The starting design was an antibody Fv, modelled against a largely helical coil containing protein from an unclassified Caudoviricetes phage. All structures and outcomes described here were computed, so they are forecasts of binding, not measurements.

Target sequence: MGNLPRYHHKADREFIKTSVSKLPVHWRKQVIDAYSDKYKETLYSEPNENMRENRARHFANAWLRGYVKKYQERYLQKPANNG

Starting design: VH: QVQLQQSDAELVKPGASVKISCKASGYNVNYVRMHWVKQKPEQGLEWIGYIRPYDGDIKYNEKFKGKATLTADKSSSTAYMQLNSLTSEDSAVYFCKMIYSAYWGQGTTLTVSS VL: DIVMTQSQKFMSTSLGNRVSVTCKASQNIGNELAWFQQKPGQSPKTLIYSANSRLSGVPDRFTGSGSGTDFTLTINNVQSEDLAEYFCQQLDSYPYTFGGGTKLEIK

Computed backbone of the complex, before any changes:
């Protein structure tokens, strides 16, 4: 399971796989590891047991979404239809 | 209820060192990066660095390398920041905080005066 | 280092109004921005992270928006307890730099 973070919520697996696949192959391991680290840290930083997973999911998914968008804006700025 | 309790205010002479503590109560924060921030009234906020007690993962703002030393004690869930070779430019309020949450320490006022 | 600019150092408003605090990053930081509130004599309190994600207990009259380089904290229906200084901080690249702050006064 090299394409999934060690720490993640099962409901987000397709989102994670799809998002990571938009990145260059040689970045993917570091991004997956960073996602796992952010999920884990957020989970342990929330004292309310009823909110831990929701906060961890929200934060890690927002981070990954922003990371992919930044890559697309920084490195794929040419008109998309030019391939 | 998580509270980050910092050590008391310090009044010290130039050239001295101080060690400021930040202790979590309410739950174990060994898996969380504890960040340190400097605040001067007219100069705003500066990020100093972080340490994660669990594995010693540590990062410094280059501006503070040599000035600040971050350590932690896992058994007490306490983070420490030592400031060396103090000058008047080090007079400030210092905060510890967890960056992905609302939790900030109450601040430790350091006054360096001859 | 990424420079975070809050162009308005002071703002004054009346109860019930809408105000917007701006923050500009010197380079694209994606959504890696947090907003803090510091009331007089108190420690800062985190309001928003990831540009628009409110922390628990933060009133929904506080909204964050923007991405890339331009970010806004909007306070709708301003209340007297909103008298504070507001700071942004980027969390994209080390060192994690702060904006200079915006002091909000309530008439």
């Amino acid at each position: 399971m090299g394409n999934l973070p060690r720490y993640h919520h099962k409901a987000d697996r397709e989102f994670i796989k799809t998002s990571v696949s938009k990145l260059p192959v040689h970045w993917r391991k570091q991004v997956i590891d960073a996602y796992s680290d952010k999920y884990k840290e957020t989970l342990y930083s929330e004292p309310n047991e009823n909110m831990r997973e929701n906060r961890a999911r929200h934060f890690a998914n927002a981070w990954l979404r922003g990371y992919v968008k930044k890559y697309q804006e920084r490195y794929l700025q040419k008109p998309a239809n030019n391939g | 209820q998580v509270q980050l309790q910092q050590s008391d205010a310090e009044l010290v002479k130039p050239g001295a060192s101080v060690k400021i503590s930040c202790k979590a109560s309410g739950y174990n924060v060994n898996y969380v990066r504890m960040h340190w921030v400097k605040q001067k009234p007219e100069q705003g906020l500066e990020w100093i660095g972080y340490i994660r007690p669990y594995d010693g993962d540590i990062k410094y703002n280059e501006k503070f390398k040599g000035k600040a030393t971050l350590t932690a004690d896992k058994s007490s869930s306490t983070a420490y920041m030592q400031l060396n070779s103090l000058t008047s430019e080090d007079s400030a309020v210092y905060f510890c905080k967890m960056i992905y949450s609302a939790y900030w320490g109450q601040g430790t006022t350091l006054t360096v005066s001859s | 280092d990424i420079v975070m600019t809050q162009s308005q150092k002071f703002m004054s408003t009346s109860l019930g109004n809408r105000v917007s605090v701006t923050c500009k990053a010197s380079q694209n930081i994606g959504n890696e921005l947090a907003w803090f509130q510091q009331k007089p004599g108190q420690s800062p309190k985190t309001l928003i992270y990831s540009a628009n994600s409110r922390l628990s207990g933060v009133p929904d009259r506080f909204t964050g928006s923007g991405s890339g380089t331009d970010f806004t904290l909007t306070i709708n229906n301003v209340q007297s307890e909103d008298l504070a200084e507001y700071f942004c901080q980027q969390l994209d690249s080390y060192p994690y730099t702060f904006g200079g702050g915006t002091k909000l006064e309530i008439k």

With each chain numbered sequentially, the heavy chain lay mainly against the target's Asp37 to Pro47 stretch. In CDR-H1, heavy-chain Tyr27, Tyr31 and Val32 gathered around the target's Tyr44, while Arg33 formed salt bridges with the target's Asp37 and Glu41. Heavy-chain Arg52 also paired with Asp37, and Tyr100 of CDR-H3 rested on Glu41 and Phe59. The light chain covered a later target helix, setting its Tyr49 against Phe59 and pairing its Asp92 with Lys70. Each mutant was built on, and compared with, the best design so far, called the template.

Heavy-chain Y27R/I99G with light-chain L91I gave stronger predicted binding. Tyr27 had lain against the target's Tyr44, Ser45 and Pro47 and hydrogen-bonded to the Ser45 backbone. Arginine gave up these contacts and sat near the like charge of the target's Arg52, although neighboring heavy-chain Asn28 now met Tyr44. Gly99 only grazed the target, and light-chain position 91 made no lasting contact before or after. The contacts did not readily explain the gain, and no one mutation could be credited. All three entered the template.

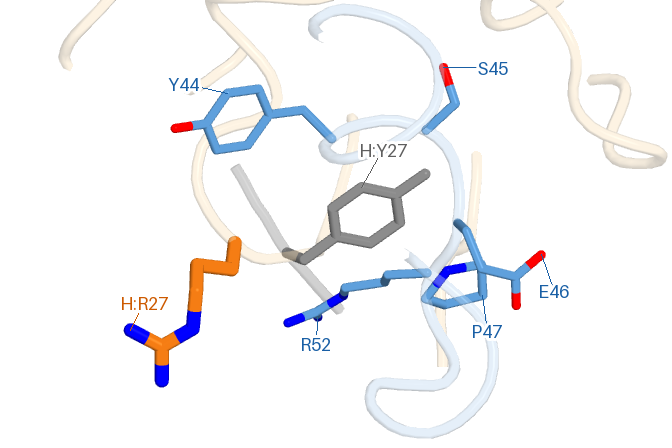
Heavy-chain Y27R near the target's Tyr44, Ser45, Pro47 and Arg52, with the old side chain gray, the new one orange and target residues blue. Only one of the repeated predictions is pictured each time, with dashes for its possible hydrogen bonds; the text counts only contacts that most of the models share.

With heavy-chain R52S/Y100A and light-chain G30A, predicted binding was much weaker. The model found no reliable placement for this mutant. Serine could not reproduce the salt bridge from heavy-chain Arg52 to the target's Asp37, and alanine lacked the ring and hydroxyl with which Tyr100 had engaged Lys38, Glu41 and Phe59. These losses seemed likelier causes than the change at light-chain Gly30, on the fringe of the interface, but their effects were not separated.

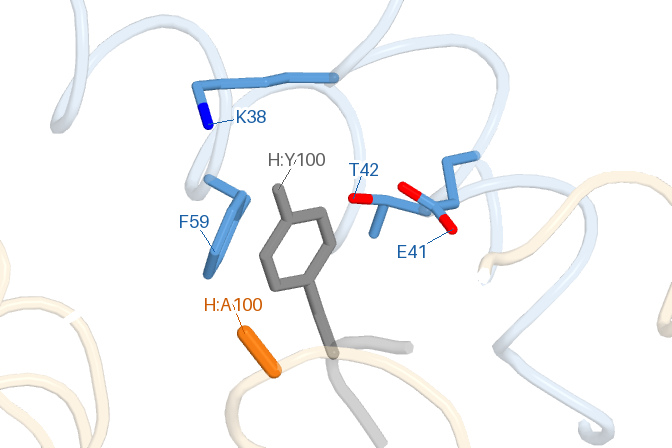
Heavy-chain Y100A, laid onto the template's pose, with the target's Lys38, Glu41 and Phe59.

Heavy-chain S101L together with light-chain I29A was predicted to stabilize the complex. Ser101 had only brushed the target's Ser45, whereas leucine packed against Arg55 and Phe59. Light-chain position 29 lost a faint touch on Lys70. Elsewhere, heavy-chain Tyr100 switched its hydrogen bond from the target's Lys38 to Asp37, heavy-chain Tyr103 bonded to Glu46, and light-chain Ile91 reached Phe59, while light-chain Glu32 lost its bond to Trp63. Added nonpolar packing around Phe59 was a plausible source of the gain, though neither mutation was tested alone. Both were kept.

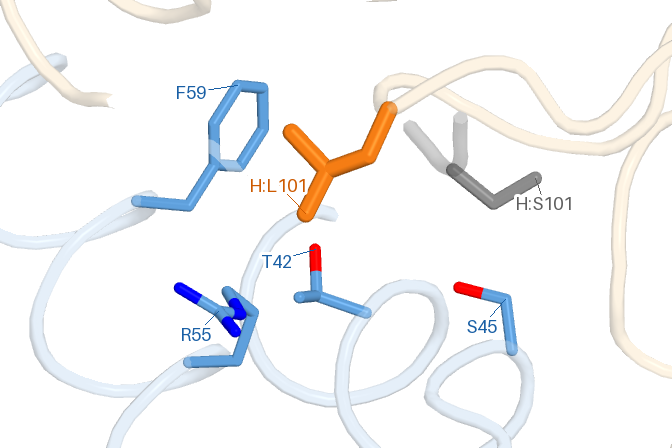
Heavy-chain S101L beside the target's Ser45, Arg55 and Phe59.

The single heavy-chain mutation Y100K weakened predicted binding. Tyrosine had hydrogen-bonded to the target's Asp37 and lain against Lys38, Glu41 and Phe59. Lysine instead brought a positive charge close to Lys38, and the bond from heavy-chain Tyr103 to Glu46 also disappeared. Despite the acids nearby, this site appeared to suit a neutral ring better than a flexible cation.

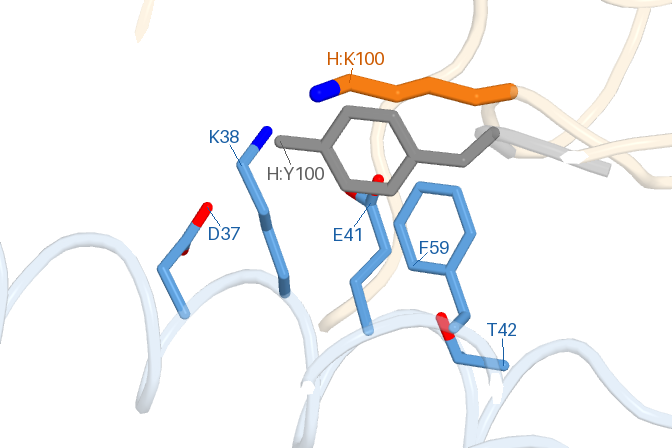
Heavy-chain Y100K among the target's Asp37, Lys38, Glu41 and Phe59.

Heavy-chain V32W/R33N/Y103F was predicted to destabilize the complex severely. No dependable structure of the complex emerged. Tryptophan put a large ring where valine had fitted against the target's Glu41, Tyr44 and Ser45, asparagine removed the charge that paired with Asp37 and Glu41, and phenylalanine lacked the hydroxyl that bonded to Glu46. Any of these could have contributed.

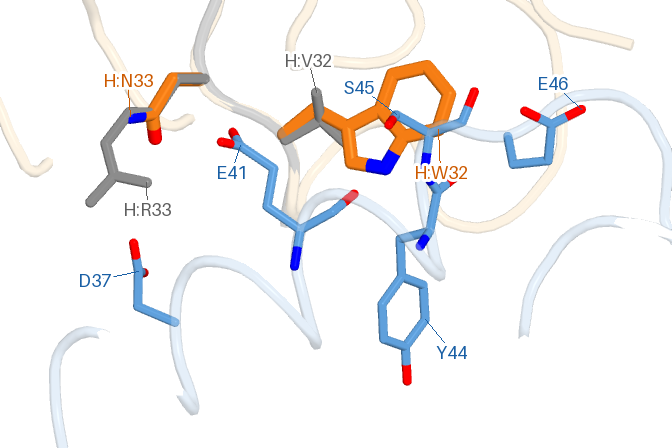
Heavy-chain V32W/R33N, superimposed on the template's pose, near the target's Asp37, Glu41, Tyr44 and Ser45.

Predicted binding grew stronger with light-chain E32N, in CDR-L1. Glutamate had rested on the target's Trp63, which the shorter asparagine scarcely reached. Heavy-chain Arg52 gained a salt bridge to Glu41, while light-chain Ser53 lost its hydrogen bond to His58. Since the glutamate had no salt-bridge partner on the target, removing its charge may have lowered the cost of burying this position. The mutant became the template.

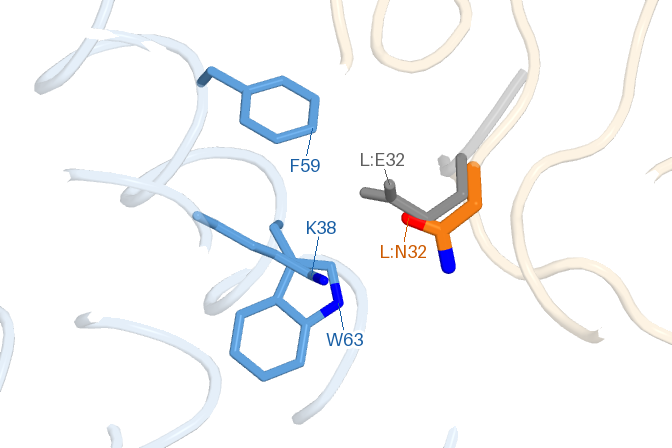
Light-chain E32N with the target's Lys38, Phe59 and Trp63.

Heavy-chain V32F made predicted binding far weaker. Valine had nestled against the target's Tyr44 and Ser45, but with phenylalanine the model could not settle on a binding position. As the only change, it suggested that the space against this helix was too tight for an aromatic ring.

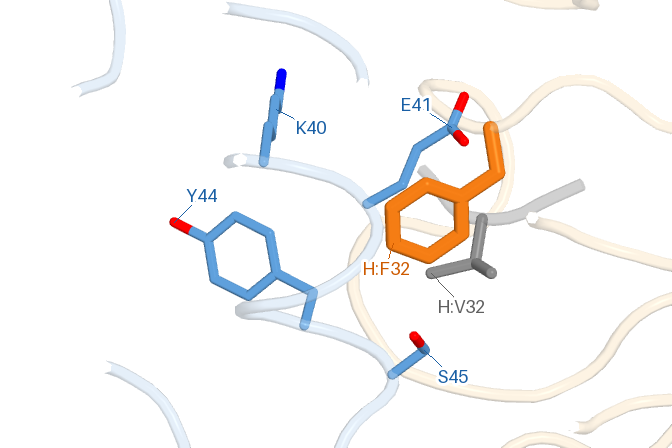
Heavy-chain V32F facing the target's Glu41, Tyr44 and Ser45.

For heavy-chain R33P/Y100D/Y103H, the prediction was a strongly destabilized complex. Its arrangement was too uncertain for new contacts to be read. Proline had neither the charge of Arg33 nor a backbone NH to donate a hydrogen bond. Aspartate replaced the Tyr100 ring with a negative charge near the target's Asp37 and Glu41, and histidine altered the ring that had touched Pro47. The first two changes looked chemically the most disruptive, though none was isolated.

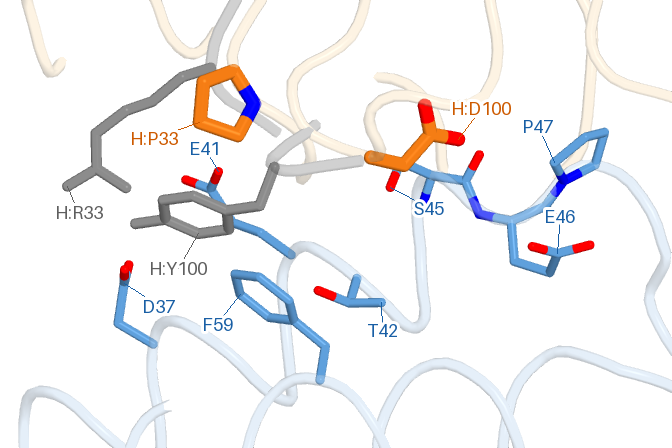
Heavy-chain R33P/Y100D, placed on the template's pose, with the target's Asp37, Glu41 and Phe59.

Combining heavy-chain V32L with light-chain L33V led to much weaker predicted binding. Leucine still lay against the target's Tyr44 and Ser45 and also met Glu41, while light-chain position 33 remained out of contact. However, heavy-chain Met98 came away from Ser45, and light-chain Leu55 from Arg55. Even a modestly larger residue at heavy-chain position 32 may have displaced its neighbors, although an internal effect of the light-chain mutation could not be excluded.

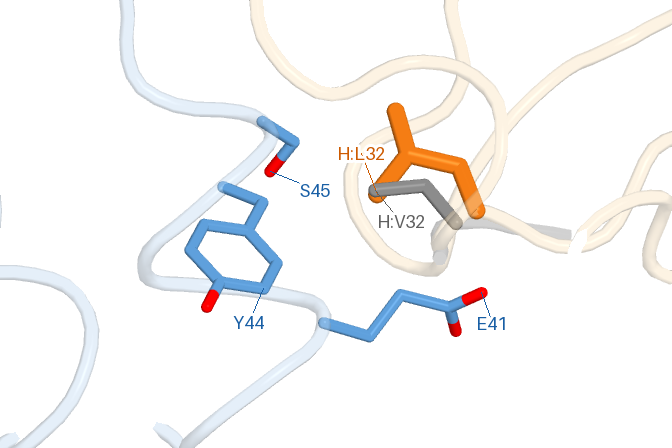
Heavy-chain V32L against the target's Glu41, Tyr44 and Ser45.

Heavy-chain L101V strengthened predicted binding. Leucine had touched the target's Thr42, Arg55 and Phe59, and valine retained only the contact with Arg55, so the contacts alone did not account for the result. A compact, branched side chain may have fitted CDR-H3 with less strain. Val101 was carried forward.

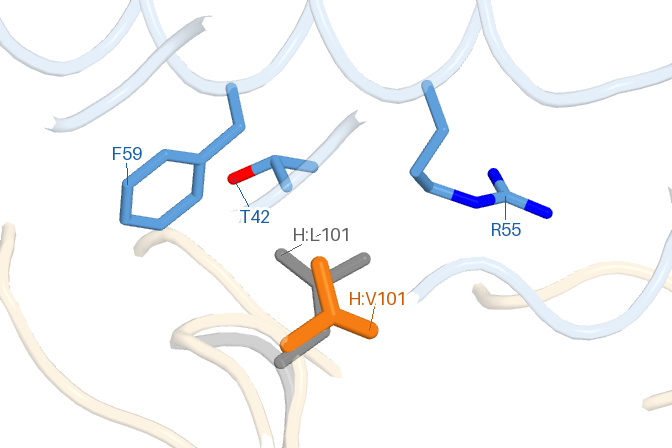
Heavy-chain L101V near the target's Thr42, Arg55 and Phe59.

When heavy-chain R33H was introduced, predicted binding became much weaker. Histidine kept the packing and the backbone hydrogen bond with the target's Glu41, and its side chain bonded there too, but the salt bridges to Asp37 and Glu41 were gone. Heavy-chain Gln1, Tyr31 and Tyr100 also lost contacts with Pro47, Lys40 and Asp37, respectively. Hydrogen bonding from a shorter, mostly neutral residue was apparently no substitute for arginine's reach and charge.

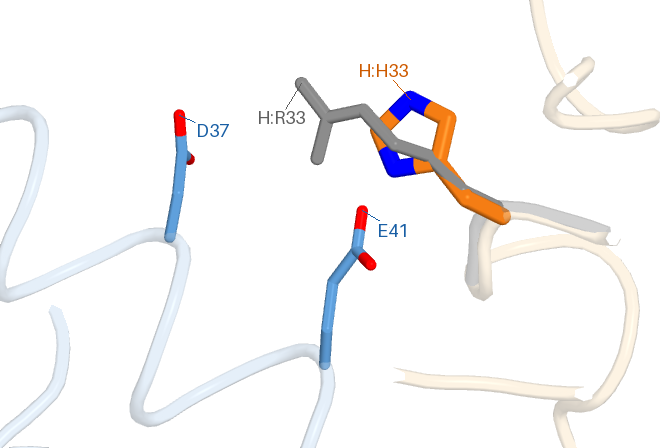
Heavy-chain R33H opposite the target's Asp37 and Glu41.

Heavy-chain R33T was predicted to destabilize the complex greatly. The model offered no trustworthy orientation for the antibody. Short and uncharged, threonine could not form salt bridges with the target's Asp37 and Glu41, which supported the inference that this acidic pair needed a long cation.

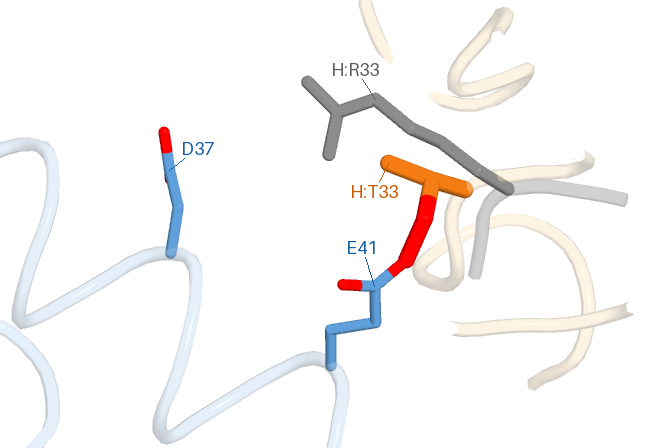
Heavy-chain R33T with the target's Asp37 and Glu41.

Predicted binding was far weaker after heavy-chain Y31S. Tyrosine had spanned the target's Lys40 and Tyr44, whereas serine met only Tyr44. Across the interface, light-chain Tyr49 also lost a hydrogen bond to His58. The broad ring probably mattered because it covered the nonpolar stem of the lysine as well as the neighboring aromatic residue.

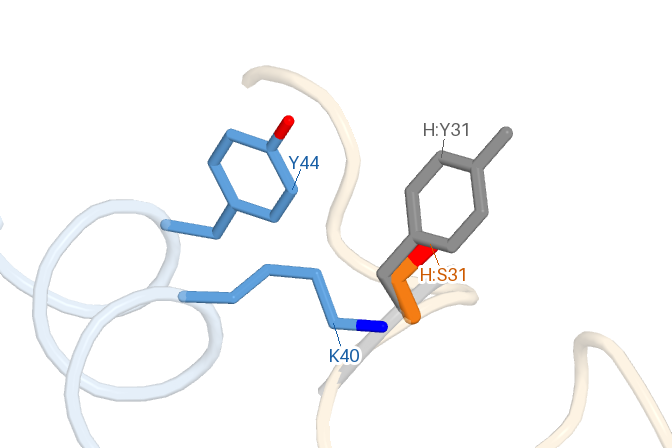
Heavy-chain Y31S beside the target's Lys40 and Tyr44.

Light-chain Y49Q, a framework mutation next to CDR-L2, was predicted to destabilize the complex. Tyr49 had packed against the target's Arg55, His58 and Phe59 and hydrogen-bonded to the first two. Glutamine kept only the Phe59 contact. Heavy-chain Val101 and light-chain Ser56 also lost hold of Arg55, and heavy-chain Tyr103 left Ser45, suggesting that the tyrosine helped organize the surrounding interface.

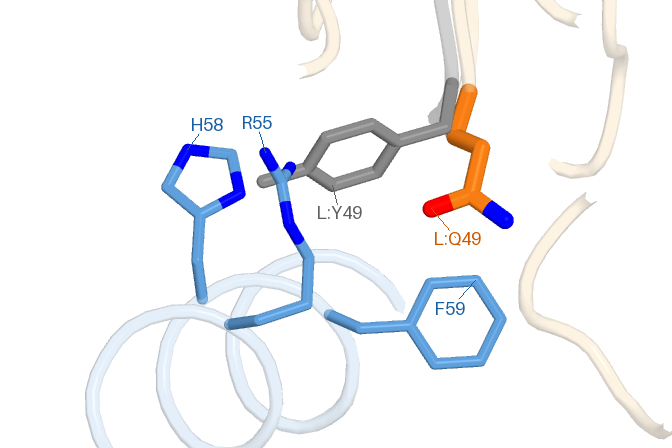
Light-chain Y49Q near the target's Arg55, His58 and Phe59.

The heavy-chain pair N28D/Y103R yielded much weaker predicted binding. The complex could not be modelled with confidence. Aspartate added a charge where Asn28 had touched the target's Tyr44, and arginine replaced a ring that had lain on Ser45 and Pro47 while bonding to Glu46. Any attraction between that arginine and Glu46 was evidently insufficient, but the damage could not be assigned to either mutation.

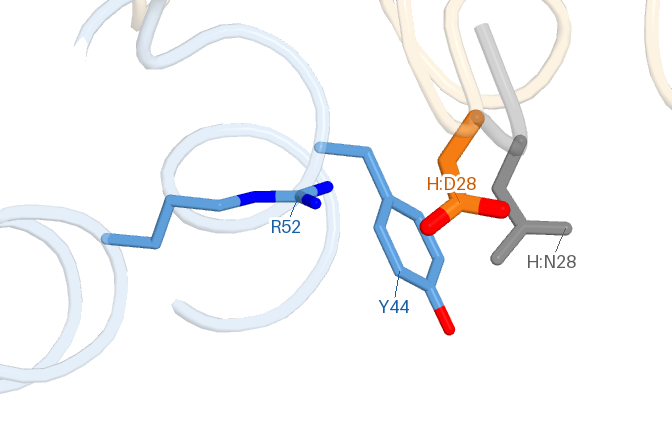
Heavy-chain N28D, overlaid on the template's pose, with the target's Tyr44 and Arg52.

Heavy-chain N28I/R52H with light-chain Y49V was predicted to make the complex far less stable. Ile28 preserved the contact with the target's Tyr44, and heavy-chain Arg27 gained packing on the target's Arg52. Heavy-chain His52, however, gave up the salt bridges to Asp37 and Glu41 and hardly reached the latter. Light-chain Val49 touched only Phe59, and light-chain Ser56 lost its bond to Arg55. Losses at both the acidic and the basic patch probably combined.

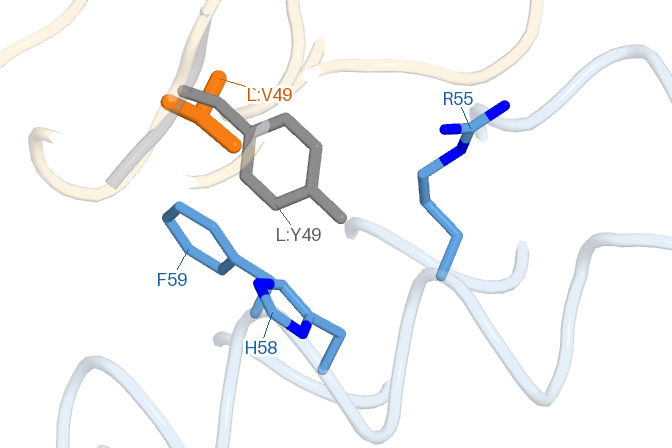
Light-chain Y49V with the target's Arg55, His58 and Phe59.

Predicted binding fell steeply with heavy-chain R27Y/V32F and light-chain S53R. No credible binding geometry was obtained. Restoring Tyr27 removed a positive charge near the target's Arg52, while light-chain Arg53 added one where serine had skimmed His58. Because V32F alone had already caused a large predicted loss, it could have explained this one, leaving the other mutations hard to judge.

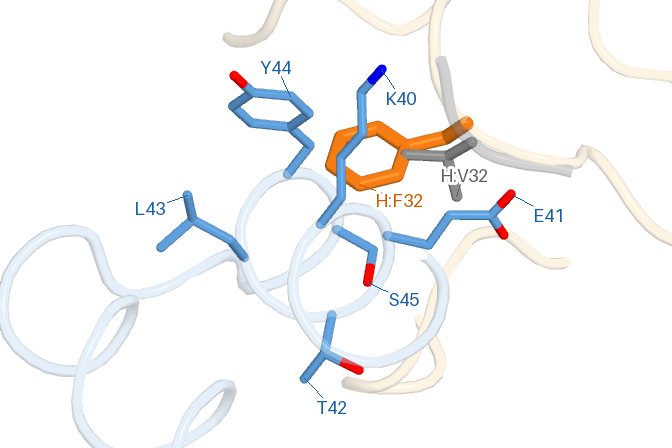
Heavy-chain V32F, set onto the template's pose, near the target's Glu41, Tyr44 and Ser45.

Light-chain Y49N produced much weaker predicted binding. Asparagine lost all of tyrosine's interactions with the target's Arg55 and His58 and was left only glancing off Phe59. It fared worse than the longer glutamine, consistent with a site that required reach and packing surface as well as polarity.

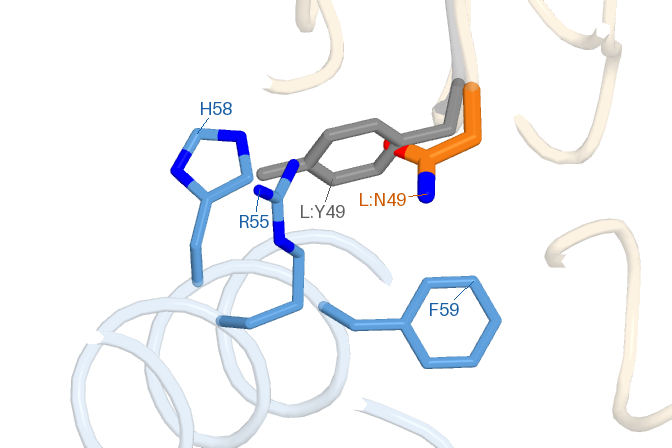
Light-chain Y49N facing the target's Arg55, His58 and Phe59.

The best design overall was the template established by heavy-chain L101V. Relative to the start, it carried heavy-chain Y27R/I99G/S101V and light-chain I29A/E32N/L91I. Its predicted binding was far stronger, and its interface was modelled with confidence.

Final design: VH: QVQLQQSDAELVKPGASVKISCKASGRNVNYVRMHWVKQKPEQGLEWIGYIRPYDGDIKYNEKFKGKATLTADKSSSTAYMQLNSLTSEDSAVYFCKMGYVAYWGQGTTLTVSS VL: DIVMTQSQKFMSTSLGNRVSVTCKASQNAGNNLAWFQQKPGQSPKTLIYSANSRLSGVPDRFTGSGSGTDFTLTINNVQSEDLAEYFCQQIDSYPYTFGGGTKLEIK

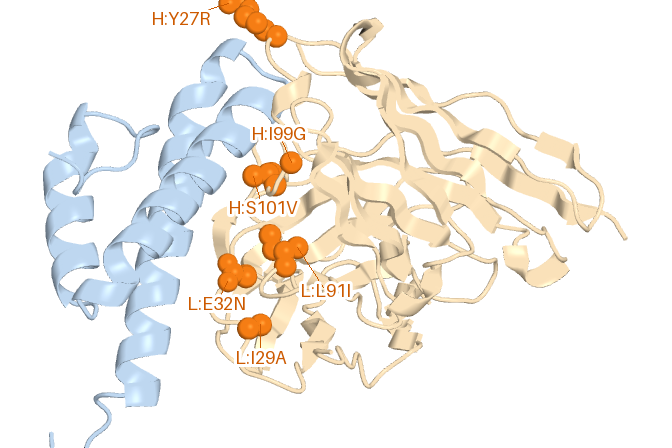
The whole final complex, with the target pale blue, the binder pale orange and side chains that differ from the start shown as orange spheres.

Against this target, the predictions favored long, positive side chains facing Asp37 and Glu41, supplied by heavy-chain Arg33 and, on less direct evidence, heavy-chain Arg52. They also favored tyrosines at heavy-chain position 31, covering the target's Lys40 and Tyr44, at heavy-chain position 100, between Asp37 and Phe59, and at light-chain position 49, engaging Arg55, His58 and Phe59. Compact valines suited heavy-chain position 32, against Tyr44 and Ser45, and heavy-chain position 101, against Arg55. Beside the target's Trp63, neutral asparagine was preferred to glutamate at light-chain position 32. The predictions argued against enlarging heavy-chain Val32, replacing heavy-chain Arg33 with a shorter neutral residue, placing lysine near the target's Lys38, or trading the rings of heavy-chain Tyr31 and light-chain Tyr49 for smaller polar side chains.